Engineer: The target is an HTH cro/C1-type domain-containing protein from Alphaproteobacteria, and its site is a short loop with the helices around it.

Target sequence: MISARQIRAARALLGWSQQDLADRAIISVNALRRLEAEQVDPRLSTISAIKAALEGAGIEFQSADQTKGEGVRLRSP

Starting nanobody: QLQLVESGGGLVQAGGSMRLSCAASRNPDDVIYGWHRQAPGKQRELVAKIHGGSTDYADSVKGRFTISRDNTKNTVYLQMNSLKVEDTAVYYCAALDFDEPGLYWGQGTQVTVSS

Predicted complex (target, then binder):
Amino acid sequence: MISARQIRAARALLGWSQQDLADRAIISVNALRRLEAEQVDPRLSTISAIKAALEGAGIEFQSADQTKGEGVRLRSP
Amino acid sequence: QLQLVESGGGLVQAGGSMRLSCAASRNPDDVIYGWHRQAPGKQRELVAKIHGGSTDYADSVKGRFTISRDNTKNTVYLQMNSLKVEDTAVYYCAALDFDEPGLYWGQGTQVTVSS
């Protein structure tokens, strides 16, 4: 499951506001704001929508492993 | 490609009802449909969404608006009851496809609520 800090970093890579991402993930901006501030335990459907919107815009999510922490990168230069 | 075409907008008196339709060019297996609206001078806001039969609404429209989906017609509806002047906006249908990740928007339909 992708993390709040991965989401914030992905938005920054794309130059998106919270409103921009919320529109593209078909969620309310208040729901995104609370999720990014870690003020709620997010629904899986909300996380999935955010992930799909960010991946559709060219974000690649990177899971942590034994040698590196979680991250995000652009799929293409 | 997923194309969305809204219809059903127009002029209605406060307290009235209206149903918007969003015709989709195909029927994705896993998709979120949403209705957004944008009033003049305001940011676009999510009004209602549907995903698999689970629905969610903005607080300002709960109890008045109902989103539904007819998979046999590839159409999503927004039933709007007890309309208020502040519901005046351009209403947009949106779809987020999970199978082939992509976001699609319709052209919008004007809803004008007069007192």

Analyst: Every structure and binding verdict here is computed, not measured. Numbering is sequential along each chain. The binder's I32, H36, L46, K49, L96 and L103 gather around I26 in the target's loop.

Engineer: The binder's A94, in CDR3, grazes target I26. Rank A94F against the incumbent, our starting design.

Analyst: The incumbent is predicted to bind far more strongly. The mutant has no reliable placement, perhaps because a ring cannot fit where a methyl sits.

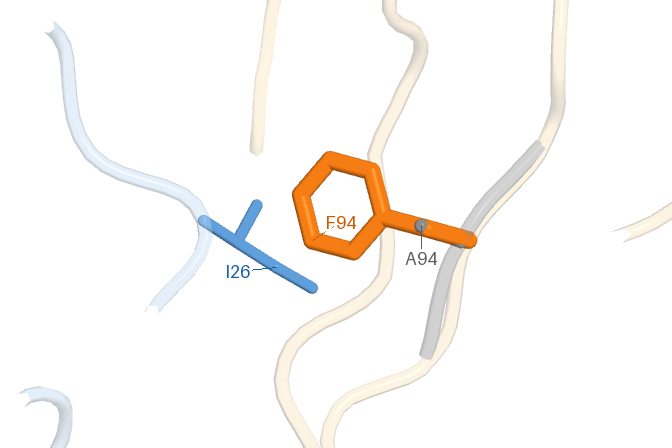
A94F overlaid on the earlier pose beside target I26, with the old side chain gray, the new one orange and target residues blue. Throughout, dashed lines are the polar contacts of just the one model drawn; some don't hold up in repeat predictions, and the text doesn't count them.

Engineer: F98 in CDR3 rests against target S48, A49 and A52. Does F98S favour binding or disfavour it?

Analyst: Disfavours it heavily, by prediction. No clear binding mode emerges. Those small helix residues probably offer a surface that a ring covers and a short, polar serine cannot.

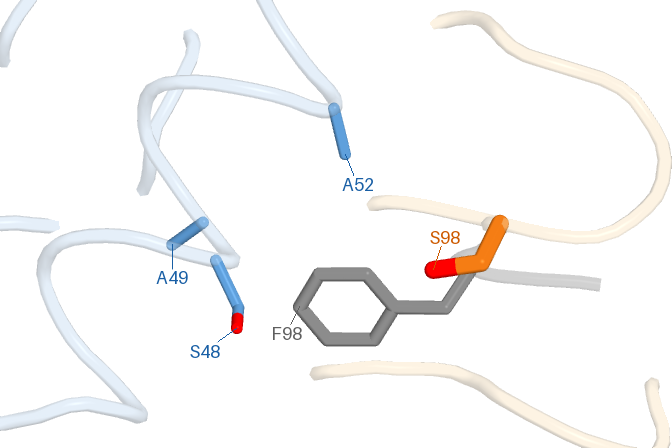
F98S with target S48, A49 and A52.

Engineer: Back to A94 and its slight contact with target I26. Tighter or looser after A94Y?

Analyst: Much looser, as modelled, with the docking uncertain. Tyrosine's hydroxyl presumably does nothing to relieve the ring's bulk.

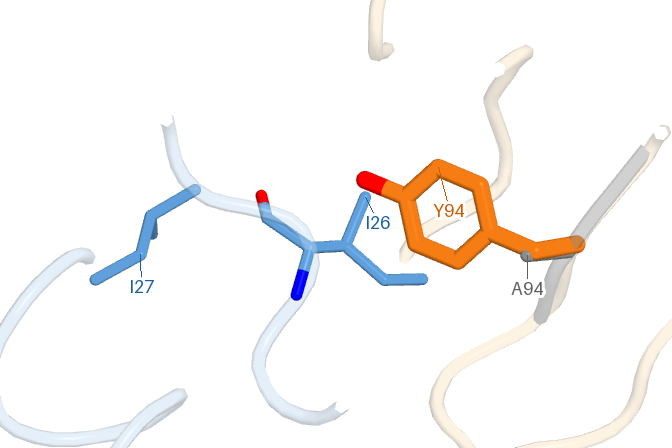
A94Y overlaid on the earlier pose, with target I26 and I27.

Engineer: L96 in CDR3 touches target A25, I26, A49 and A52. Comment on whether L96G favours binding.

Analyst: It strongly disfavours predicted binding, and the complex is poorly defined. Leucine seems shaped to fill the space between loop and helix, which glycine would leave empty.

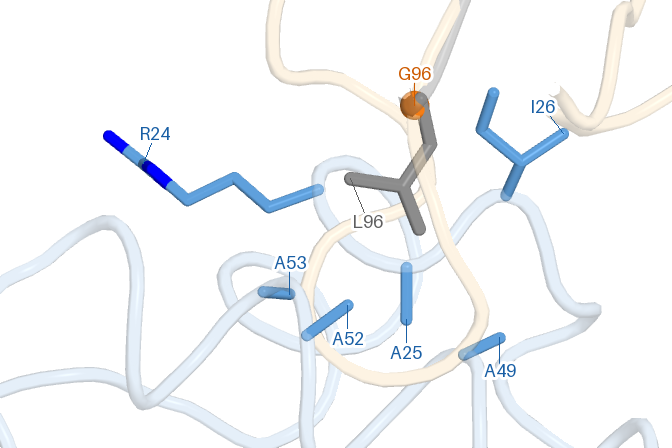
L96G overlaid on the earlier pose, with target A25, I26, A49 and A52.

Engineer: I32 in CDR1 leans on target I26. Which binds more strongly, I32F or the incumbent?

Analyst: The incumbent, by a wide computed margin. The mutant finds no convincing position. Both residues are hydrophobic, so size or shape is the likely problem.

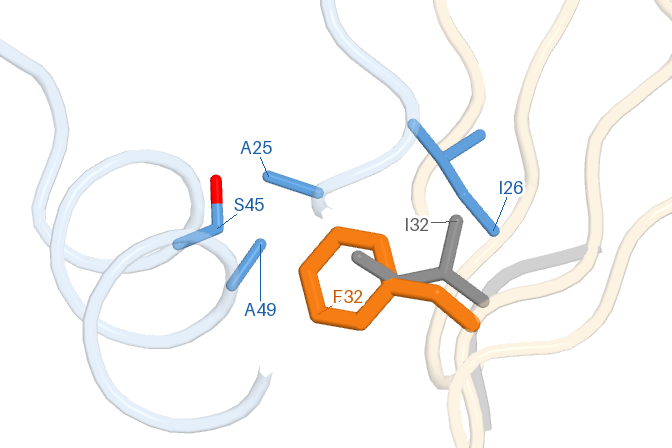
I32F with target A25, I26, S45 and A49.

Engineer: G34 in CDR1 only brushes target I26. Does G34M favour binding or disfavour it?

Analyst: Disfavours it sharply in the prediction, leaving no trustworthy contacts. Methionine may occupy room that I26 needs.

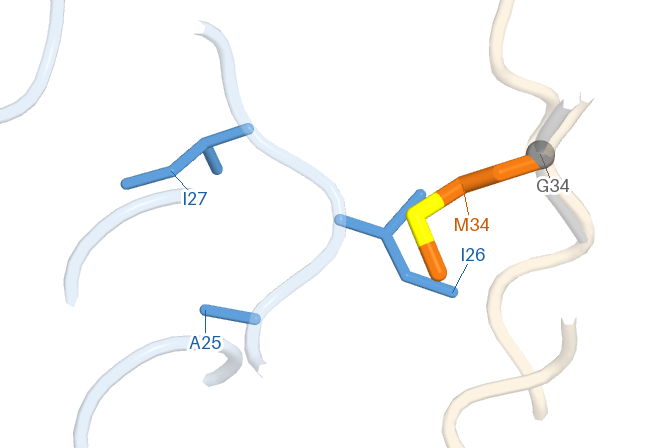
G34M overlaid on the earlier pose, with target A25, I26 and I27.

Engineer: Tighter or looser after A94W, again replacing the alanine that skims target I26?

Analyst: Far looser is the expectation, with no settled arrangement. Three aromatics faring alike suggest a cramped position.

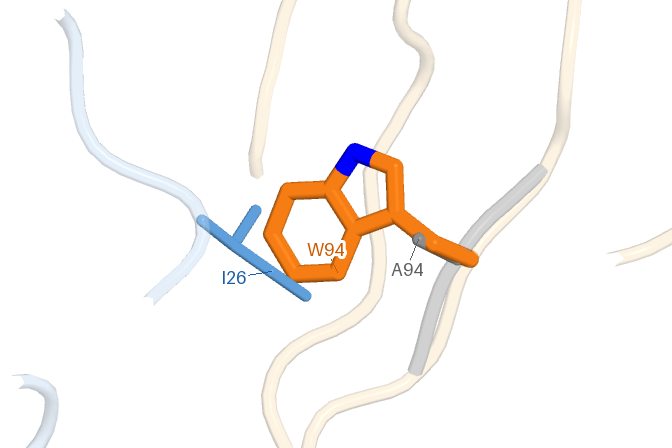
A94W overlaid on the earlier pose, with target I26.

Engineer: P101 in CDR3 hardly reaches target A52 and G56. Comment on whether P101K favours binding.

Analyst: It greatly favours predicted binding and becomes the incumbent. K101 lies against target E55 and forms a salt bridge with it, while binder L96 loses contact with target A52. A long polar side chain reaching E55 probably helps, and removing proline may also free the loop.

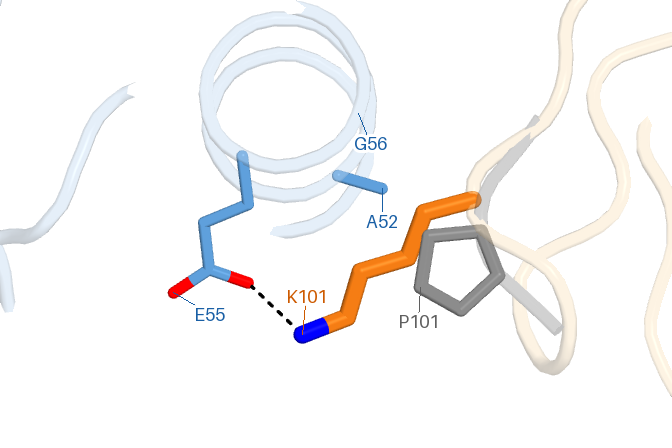
P101K with target A52, E55 and G56.

Engineer: L96 now touches target A25, I26 and A49. Rank L96G against this incumbent.

Analyst: The incumbent is modelled as far stronger. The mutant again cannot be placed reliably, so the salt bridge apparently cannot replace leucine's hydrophobic packing.

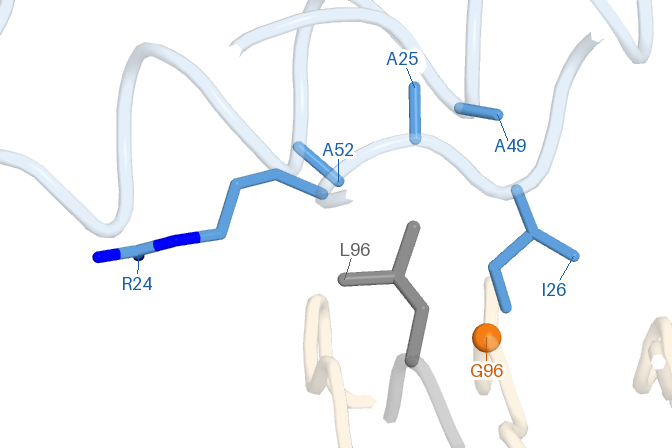
L96G with target R24, A25, I26, A49 and A52.

Engineer: K49 in CDR2 lies along target I26 and hydrogen-bonds to its backbone. Does K49L favour binding or disfavour it?

Analyst: Disfavours it, as computed, so K49 stays. Leucine scarcely meets I26, and its side chain cannot donate a hydrogen bond. Both losses probably matter.

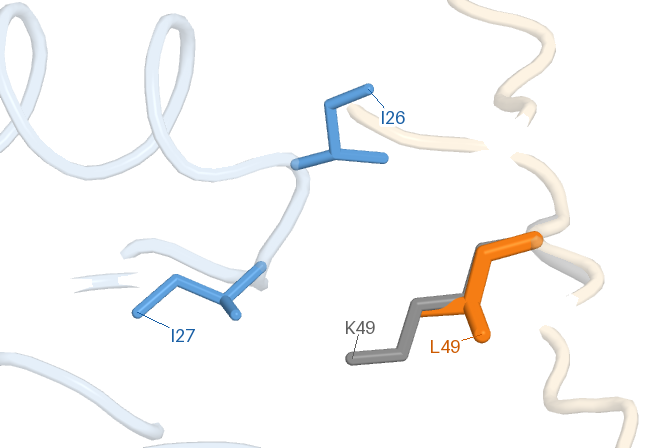
K49L with target I26 and I27.

Engineer: L103 in CDR3 sits against target R24 and I26. Tighter or looser after L103I?

Analyst: Tighter, by prediction, and it is carried forward. Isoleucine touches the same residues, so the contacts don't explain the gain. Branching nearer the backbone may simply fit better.

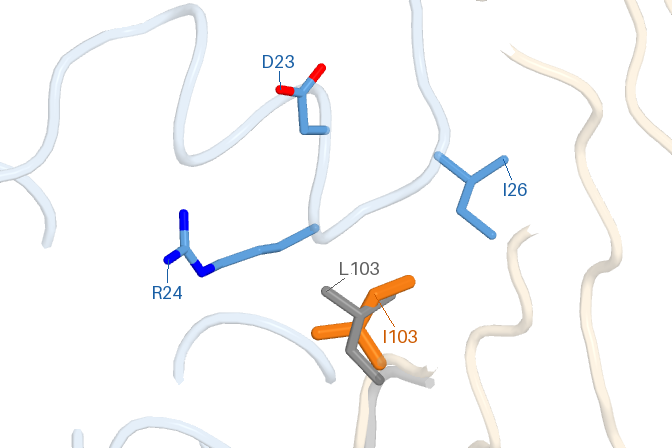
L103I with target D23, R24 and I26.

Engineer: Neither G53 in CDR2 nor G102 in CDR3 consistently touches the target. Comment on whether G53T/G102A favours binding.

Analyst: It favours modelled binding, giving a new incumbent. Neither new residue makes a lasting contact. Replacing glycines may stiffen the loops, but neither substitution can be credited alone.

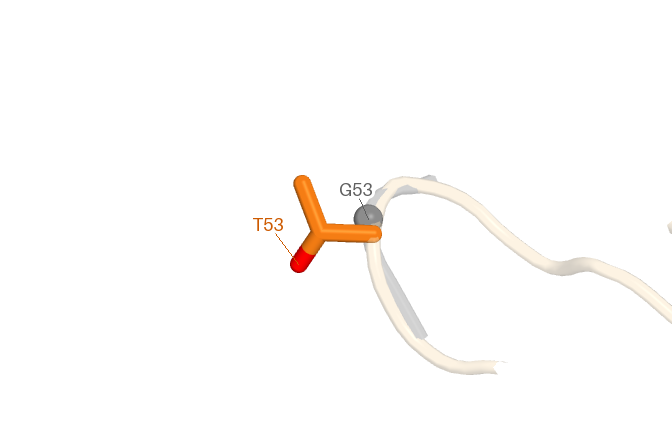
G53T, with no target residue near enough to draw.

Engineer: A102 has no stable target contact, while I103 meets target R24 and I26. Rank A102K/I103R against the incumbent.

Analyst: The incumbent is predicted to be stronger. K102 stays unengaged. R103 hydrogen-bonds to the backbone of target D23, but loses I26 and presses its positive charge close to R24. Binder K101 gains target A52, and binder W105 loses target D23. Repulsion and lost packing are plausible causes, though the two substitutions aren't separated.

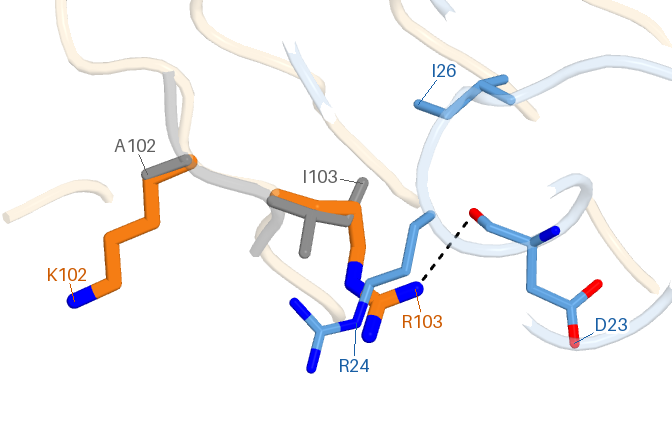
A102K/I103R with target D23, R24 and I26.

Engineer: K101 contacts target E55 and pairs with its charge. Does K101Q favour binding or disfavour it?

Analyst: Neither, it seems from the prediction, so K101 stays. Glutamine hydrogen-bonds to target E55 and touches A52, suggesting that a neutral polar partner serves about as well as a charged one.

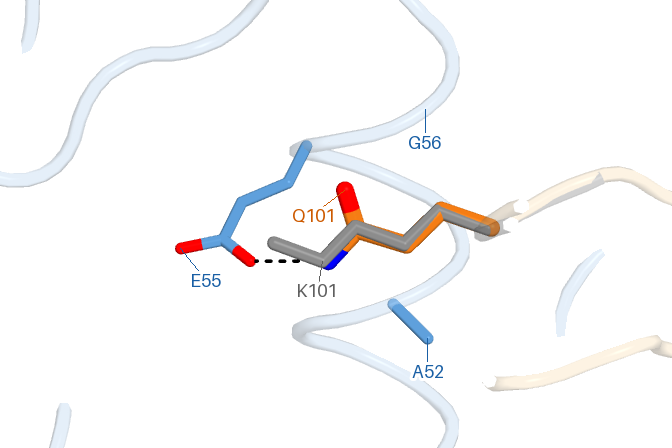
K101Q with target A52, E55 and G56.

Engineer: L96 still nestles among target A25, I26 and A49. Tighter or looser after L96V?

Analyst: Much looser, as computed, with no dependable docking. Valine is hydrophobic too, but is shorter and branches earlier, so it probably fills this space poorly.

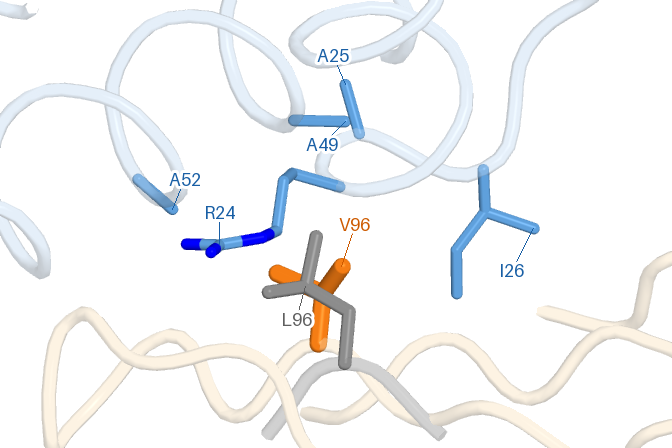
L96V with target R24, A25, I26, A49 and A52.

Engineer: L96I/K101M changes that same leucine and the lysine paired with target E55. Comment on whether it favours binding.

Analyst: It strongly disfavours predicted binding, and the binder's position is unresolved. Isoleucine may misfit as valine seems to, and methionine offers E55 no polar partner. Either or both could be responsible.

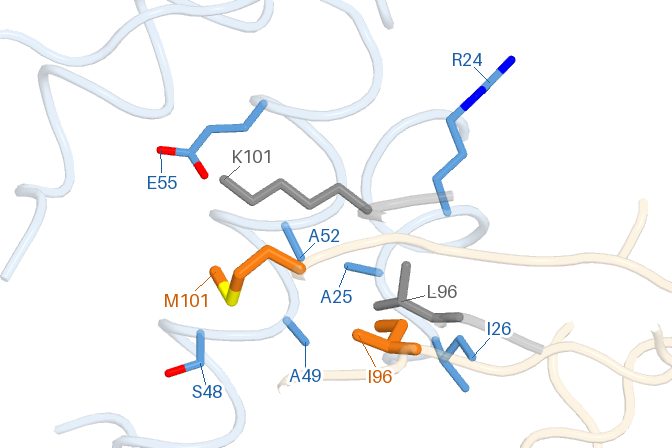
L96I/K101M with target A25, I26, A49, A52 and E55.

Engineer: Which design ranks best overall?

Analyst: The one carrying G53T/P101K/G102A/L103I, predicted to bind far better than the start, with a confidently modelled interface.

Its sequence: QLQLVESGGGLVQAGGSMRLSCAASRNPDDVIYGWHRQAPGKQRELVAKIHGTSTDYADSVKGRFTISRDNTKNTVYLQMNSLKVEDTAVYYCAALDFDEKAIYWGQGTQVTVSS

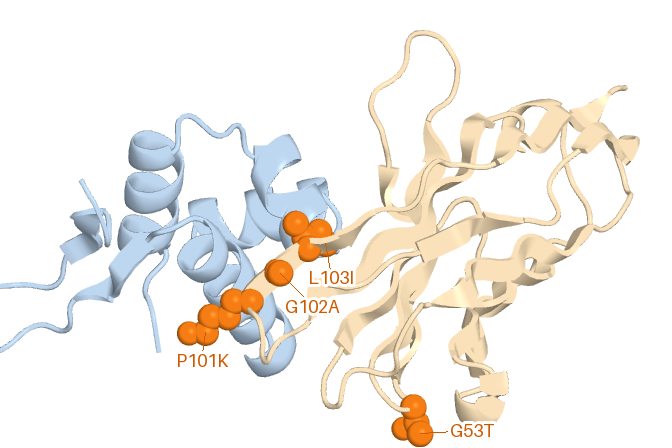
The whole final complex, target pale blue and binder pale orange, with side chains that differ from the start as orange spheres.

Engineer: What does this target want from a binder?

Analyst: The predictions favour a snug, largely hydrophobic enclosure for target I26, formed by binder I32, H36, L46, A94, L96 and I103, with K49 hydrogen-bonding to its backbone. Along the neighbouring target helix, they favour leucine at binder position 96, phenylalanine at 98, and lysine or glutamine at 101 to reach target E55. The binder's framework contributes too, with W105 against target D23, and Q43 and R44 at target Q19. Binder T53 and A102 appear helpful as a pair, without steady contact.

They argue against bulk at binder positions 34 and 94, phenylalanine at 32, leucine at 49, shrinking 96 or 98, and probably a positive charge at 103 beside target R24.